# Mutating a minibinder against a mannitol-specific enzyme IIA

A phenylalanine on a target loop was the most distinctive residue of this site, lying where a strand and a helix of the binder came together. The target was the mannitol-specific phosphotransferase enzyme IIA component, and the binder was an 83-residue minibinder. Every structure and binding outcome described here was computed, and none was measured in an experiment.

Target sequence: MEEIKMLFGFGKKKKAEQEAKDIKKEVVEKKPLLMKENIVLNCERMEKNDTIRKVGQILVDSGYVKEDYIEGMIARELTFSTNMGNCIALPHGTNEVKKEVLESGIAVLTFPEGTDWGGEDVKLVIGIAGVGDEHLEILANIATKLVSMEEVDKLVNGNSVDLIYDTFMKED

Starting design: MEKIYENENYSLYVKKKEKYDEDSGKVRILLLFFLYYEDNGEPEWDLIRIEWKEVKPEDEDRTIEEIIEESAEELEEELKKLF

Backbone model:
Amino acid sequence: MEEIKMLFGFGKKKKAEQEAKDIKKEVVEKKPLLMKENIVLNCERMEKNDTIRKVGQILVDSGYVKEDYIEGMIARELTFSTNMGNCIALPHGTNEVKKEVLESGIAVLTFPEGTDWGGEDVKLVIGIAGVGDEHLEILANIATKLVSMEEVDKLVNGNSVDLIYDTFMKED
Amino acid sequence: MEKIYENENYSLYVKKKEKYDEDSGKVRILLLFFLYYEDNGEPEWDLIRIEWKEVKPEDEDRTIEEIIEESAEELEEELKKLF
Repeated sequence: MEEIKMLFGFGKKKKAEQEAKDIKKEVVEKKPLLMKENIVLNCERMEKNDTIRKVGQILVDSGYVKEDYIEGMIARELTFSTNMGNCIALPHGTNEVKKEVLESGIAVLTFPEGTDWGGEDVKLVIGIAGVGDEHLEILANIATKLVSMEEVDKLVNGNSVDLIYDTFMKED
Repeated sequence: MEKIYENENYSLYVKKKEKYDEDSGKVRILLLFFLYYEDNGEPEWDLIRIEWKEVKPEDEDRTIEEIIEESAEELEEELKKLF
């Protein structure tokens, strides 16, 4: 398990040419774990695999994963459903599609009326991609934020991109 | 993390987190169950079960032991289909 490394903080001795080029090209180099545009509120009920493809496509379109990751998410769901209780599903890919992950990230869908996840409804679907084994820490951190149905209902019924974003990004 | 089961094909681990909830007077327990196995000689880890529970403080240790034992039994049965 490894923390996301800071790309900045190198000493004075780093070559000036690379520093200037890095600053100019990569002011926003590393994607945040969650972008506000990757939070989709008030989704209507969908079939489970369609939901996995929807959240996976958000990760593709935002540059976190390549398209083949989505089929890995479908395959992962077949082994152990990612319905984790508390009306939460955490779709993520198999180990075989780890190579399709470009940057660690998540996308969030809310379903106020619920959506099917293997015969039991969920209200919060979080698609997850992690570089290497970073998915383990991402999954664990999400679980710590969602310790009860009260917390899940707060996020779903709160109907606020900012609330969801702040829950996963800023309150820790 | 604590290893709670292992055989020739895989290992199961649990990570525990707990927090006292002043509003309810109870302890909130989070148990994360991880699967470890090797695929083509490479270590592979995945989260396969989460258990959240709220209990009175005096029941915490017993409840954790019961959840771990029950979950390991259920997971072992499911894992027979994969290994």

That phenylalanine, target F80, was surrounded by binder I48 from strand 4 and L75, E78, L79 and L82 from the helix. Binder strands 3 and 4 also covered a largely nonpolar stretch of the target from L136 to V147, while binder D46 met the polar target residues R76 and H92. Each round mutated the working design, meaning the best design found up to that point.

Round 1. The pair F34Y + W52Y was predicted to be tolerated, with no gain, so the starting design stayed in place. On strand 3, binder residue 34 rested against target L136 with either ring. On strand 4, W52 had touched target M84, G85, N86, I88, A143 and V147 and hydrogen-bonded to the backbone of A143 and L146. The smaller tyrosine kept N86 and V147 and hydrogen-bonded to the M84 backbone. Elsewhere, binder R28 gained a salt bridge to target E151, and binder D46 settled against target H92. A level result from a pair could mean two neutral mutations or two that cancelled.

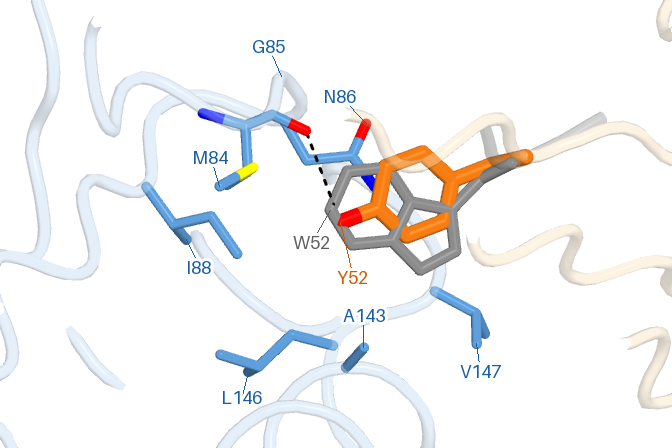
W52Y is shown with the old side chain in gray, the new one in orange, and target residues including M84, N86, A143 and V147 in blue. Throughout, dashed lines are the polar contacts of just the one model drawn; the text follows the consensus of the predictions, so the two can differ.

Round 2. With L47Y, the design was predicted to bind far worse, and leucine was retained. This strand 4 position kept both its backbone hydrogen bond to target R76 and its contact with target L139. However, binder W52 lost target I88, and binder L75 lost target F80. Tyrosine is longer and more rigid than leucine and ends in a polar hydroxyl, so it may have fitted this nonpolar spot poorly and disturbed the packing elsewhere.

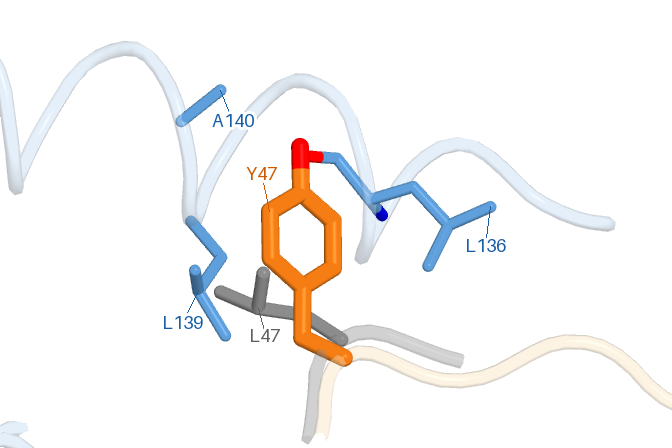
L47Y is shown beside target L136, L139 and A140.

Round 3. R28F + D46Y was predicted to be damaging and was dropped. On strand 3, F28 lay against target V147 as the arginine had. On strand 4, Y46 still touched target R76 but gave up the aspartate's salt bridge to it and the hydrogen bond to target H92, bonding instead to the backbone of target N95. Binder W45 lost its backbone hydrogen bond to target H135, binder K19 reached target V147, and binder D21 and D23 came near the similarly charged target E151. Losing the aspartate's polar pairing was a plausible cause, although neither mutation was tested alone.

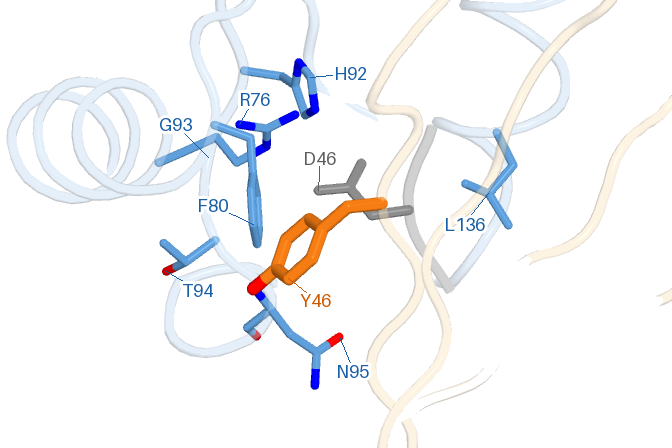
D46Y is shown among target residues including R76, F80, H92 and N95.

Round 4. The double mutant L32F + L47F was predicted to bind much worse, so both leucines stayed. On strand 3, F32 added target A143 and T144 to the leucine's contact with A140. F47 kept target R76 and L139 and added M84, while binder L30 gained target V147. Against these gains, binder W45 lost its backbone bond to target H135, and binder W52 no longer packed against target A143. The extra contacts may therefore have reflected crowding. The blame could not be divided, but both designs with a ring at position 47 had now fared very poorly, which suggested a problem of shape beyond tyrosine's hydroxyl.

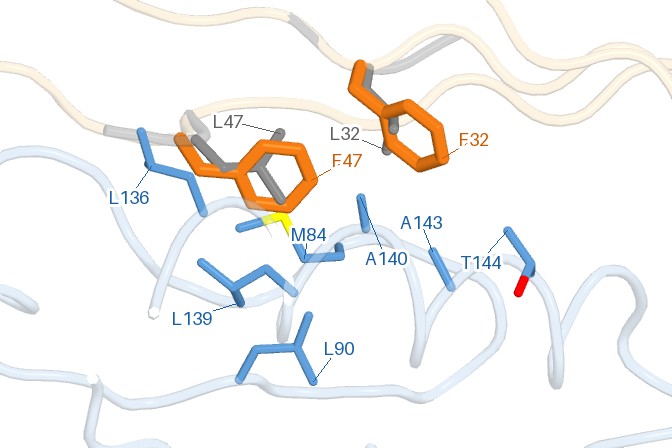
L32F + L47F is shown with target residues including M84, L139, A140, A143 and T144.

Round 5. F34Y alone was predicted to bind better, and it became part of the working design. The tyrosine sat against target L136 just as the phenylalanine had, so the contacts did not explain the gain. A hydroxyl can suit a ring that is partly exposed to water, though that remained conjecture here. The result also clarified round 1: since adding W52Y erased this benefit, the broader tryptophan ring was probably the better fit at binder position 52.

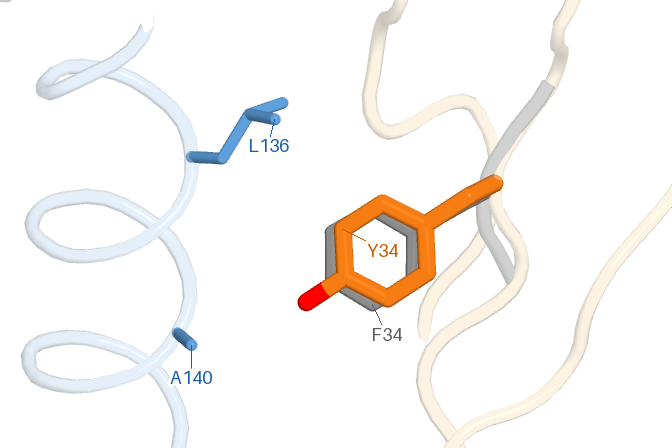
F34Y is shown next to target L136 and A140.

Round 6. The charge reversal K17E was predicted to make little difference and was not adopted. In the working design, this strand 2 lysine only grazed target N141 and T144, and the glutamate only grazed T144. Such marginal contact with uncharged neighbours probably gave the target little reason to prefer either charge.

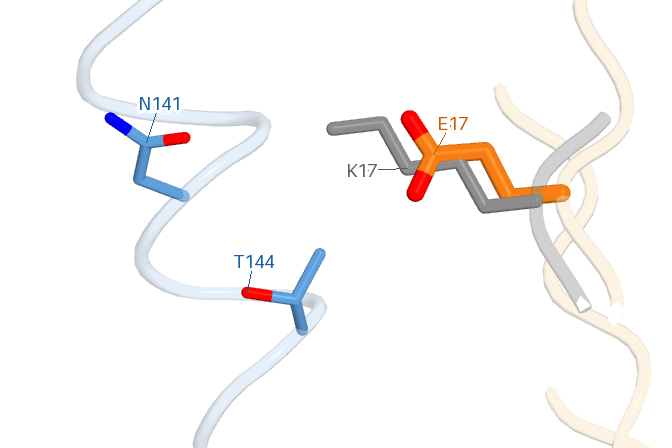
K17E is shown near target N141 and T144.

Round 7. R28Y + E44F was predicted to be advantageous, and both mutations joined F34Y in the working design. Binder Y28 kept the arginine's contact with target V147 and extended to S148, plausibly because a flat ring covered this loop well. On strand 4, F44 still leaned on target N95 but could not make the glutamate's hydrogen bond to it. Binder K19 reached target V147, and binder D21 and D23 approached target E151. Those same shifts had accompanied a loss in round 3, so they were no sure sign of improvement. This round alone could not say which mutation helped.

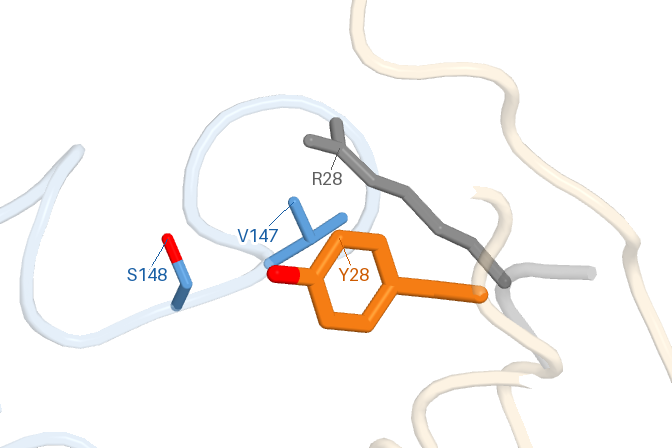
R28Y is shown alongside target V147 and S148.

Round 8. D23A was predicted to bind about as well as the working design, which stayed unchanged. This binder loop aspartate had been close to the negative target E151 while forming a salt bridge with target K154. Alanine removed both interactions and touched target E150 and E151. Nearby, binder K19 hydrogen-bonded to the backbone of target T144, binder D21 bonded to target S148, and binder S24 met target E150, while binder K17 left T144. Removing a repulsion together with an attraction may have amounted to an even trade.

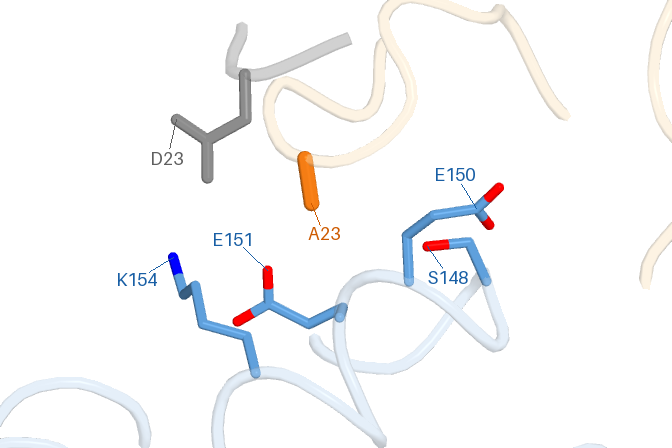
D23A is shown with target S148, E150, E151 and K154.

Round 9. D39K was predicted to be neutral and was not carried forward. The strand 3 aspartate had sat near target E96, a like charge, and lysine turned that encounter into a salt bridge. The contacts alone would have suggested a gain. Charge pairs at a protein surface are screened by water, however, and holding a flexible lysine still has a cost, which may explain why none appeared.

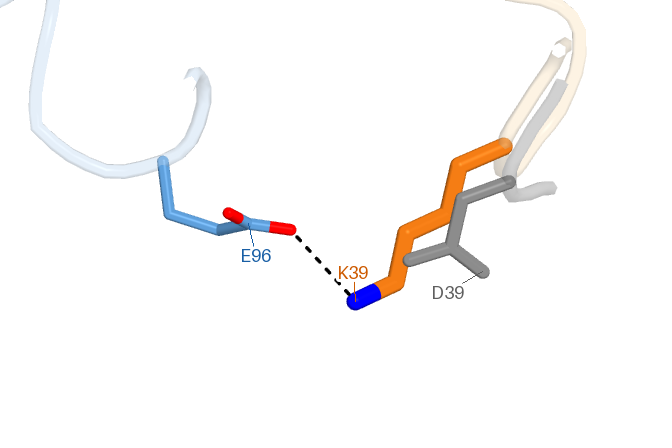
D39K is shown with target E96.

Round 10. The K19V mutant was predicted to bind neither better nor worse, and lysine stayed. On strand 2, valine kept the contact with target V147 and added target T144, but binder Y28 lost target S148. A branched nonpolar side chain is a reasonable partner for valine and threonine, so a small local gain may have been offset by the neighbouring loss.

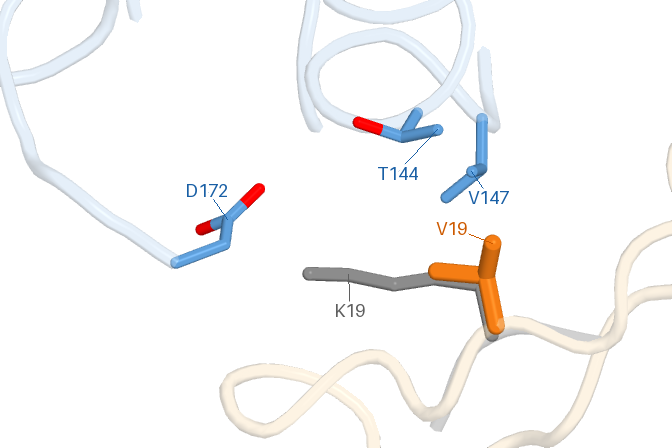
K19V is shown near target T144, V147 and D172.

Round 11. With Y28A, the design was predicted to bind worse, so tyrosine was kept. Its ring had covered target V147 and S148, whereas alanine scarcely reached V147. Binder D23 also lost both its salt bridge to target K154 and its proximity to target E151, while binder W52 gained a hydrogen bond to the backbone of target L146. This single mutation indicated that the side chain at position 28 mattered, probably by covering the target loop and perhaps by positioning the adjacent binder loop.

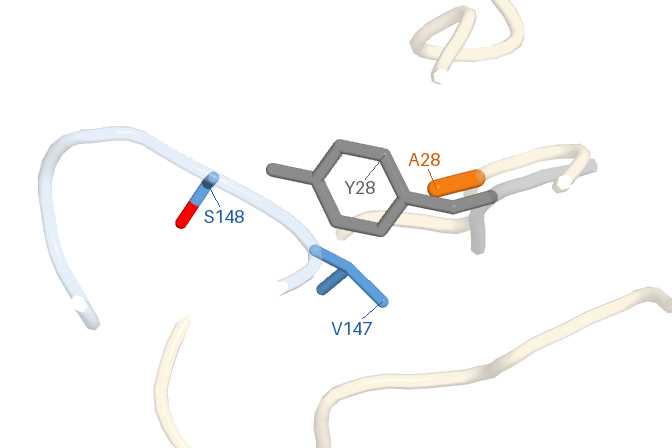
Y28A is shown beside target V147 and S148.

Round 12. L79V was predicted to be tolerated, but it offered no advantage and was set aside. The shorter side chain on the binder helix still touched target F80, although binder L75 no longer did. Because the packing around F80 was shared among several binder residues, the patch could apparently absorb a modest trim.

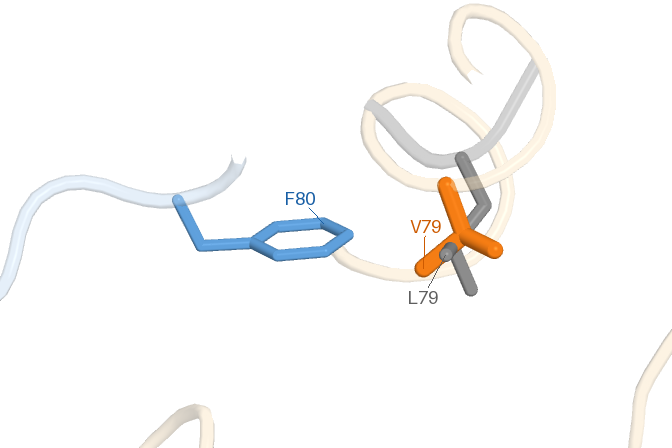
L79V is shown with target F80.

Round 13. The reversion F44E was predicted to leave binding essentially unchanged, and F44 remained in the working design. Glutamate kept the contact with target N95 and restored the hydrogen bond to it. With Y28 present, then, either residue served at binder position 44. This pointed to R28Y as the useful half of round 7, in agreement with the alanine result in round 11.

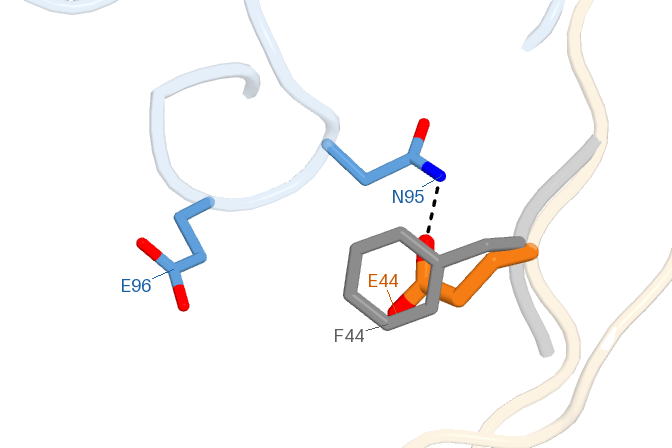
F44E is shown next to target N95 and E96.

Round 14. D21Q was predicted to have little effect on binding and was not kept. The strand 2 aspartate had touched target V147 and lain near the like charge of target E151. Neutral glutamine hydrogen-bonded to E151 but gave up V147. As in rounds 8 and 9, relieving an apparent repulsion brought no clear benefit, perhaps because it had been weak to begin with.

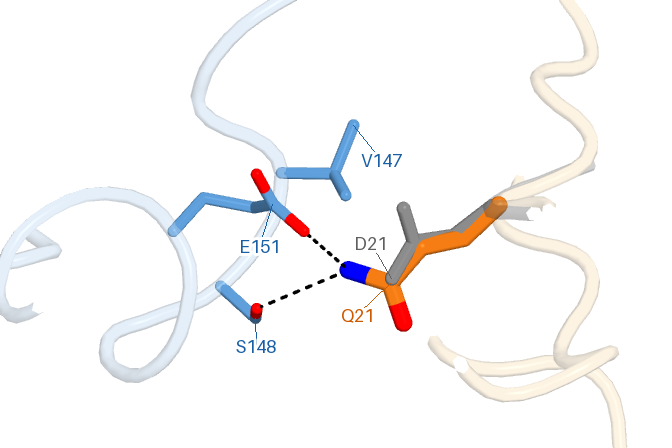
D21Q is shown with target V147, S148 and E151.

Round 15. E42Q was predicted to be tolerated without improving on the working design, so glutamate stayed. Neither side chain at this strand 4 position made a lasting contact with the target, which probably left the change of charge with little to act on.

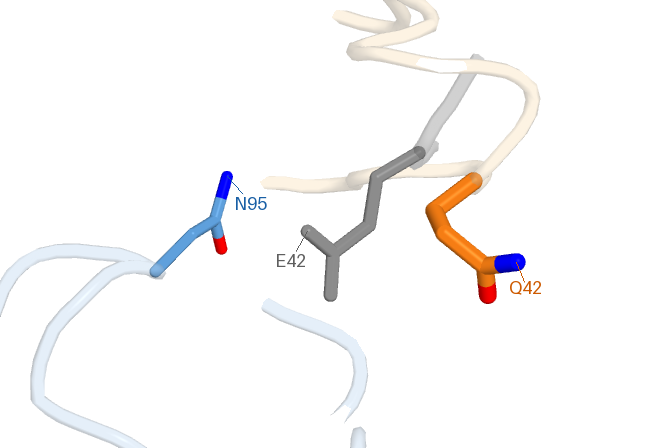
E42Q is shown with target N95.

The best design overall was the one reached in round 7, carrying R28Y + F34Y + E44F. It was predicted to bind better than the starting design, and its interface was modelled with confidence.

Final design: MEKIYENENYSLYVKKKEKYDEDSGKVYILLLFYLYYEDNGEPFWDLIRIEWKEVKPEDEDRTIEEIIEESAEELEEELKKLF

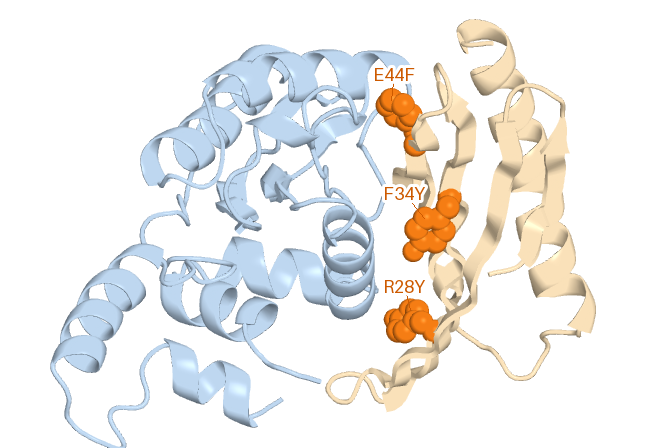
The whole final complex is shown with the target in pale blue, the binder in pale orange, and the side chains changed by R28Y + F34Y + E44F as orange spheres.

Taken together, the predictions favored closely fitted side chains along binder strands 3 and 4. The best-supported gains were tyrosine at position 28, over target V147 and S148, and tyrosine at position 34, against target L136. Leucine was preferred at binder position 47, beside target L139, and tryptophan appeared preferable at position 52, between the target's M84 loop and its A143 to V147 stretch. Aspartate at binder position 46, paired with target R76 and H92, seemed worth keeping, although that evidence came from a double mutation. Binder L30, L32, W45, I48 and I50 and the helix around target F80 supplied further, mostly nonpolar packing, little of which was tested one residue at a time.

Single changes at the peripheral binder positions 17, 19, 21, 23, 39, 42 and 44 made little predicted difference, even when they improved charge pairing. The predictions argued against cutting position 28 down to alanine, less firmly against replacing D46 or W52, and most strongly against putting an aromatic ring in place of L47.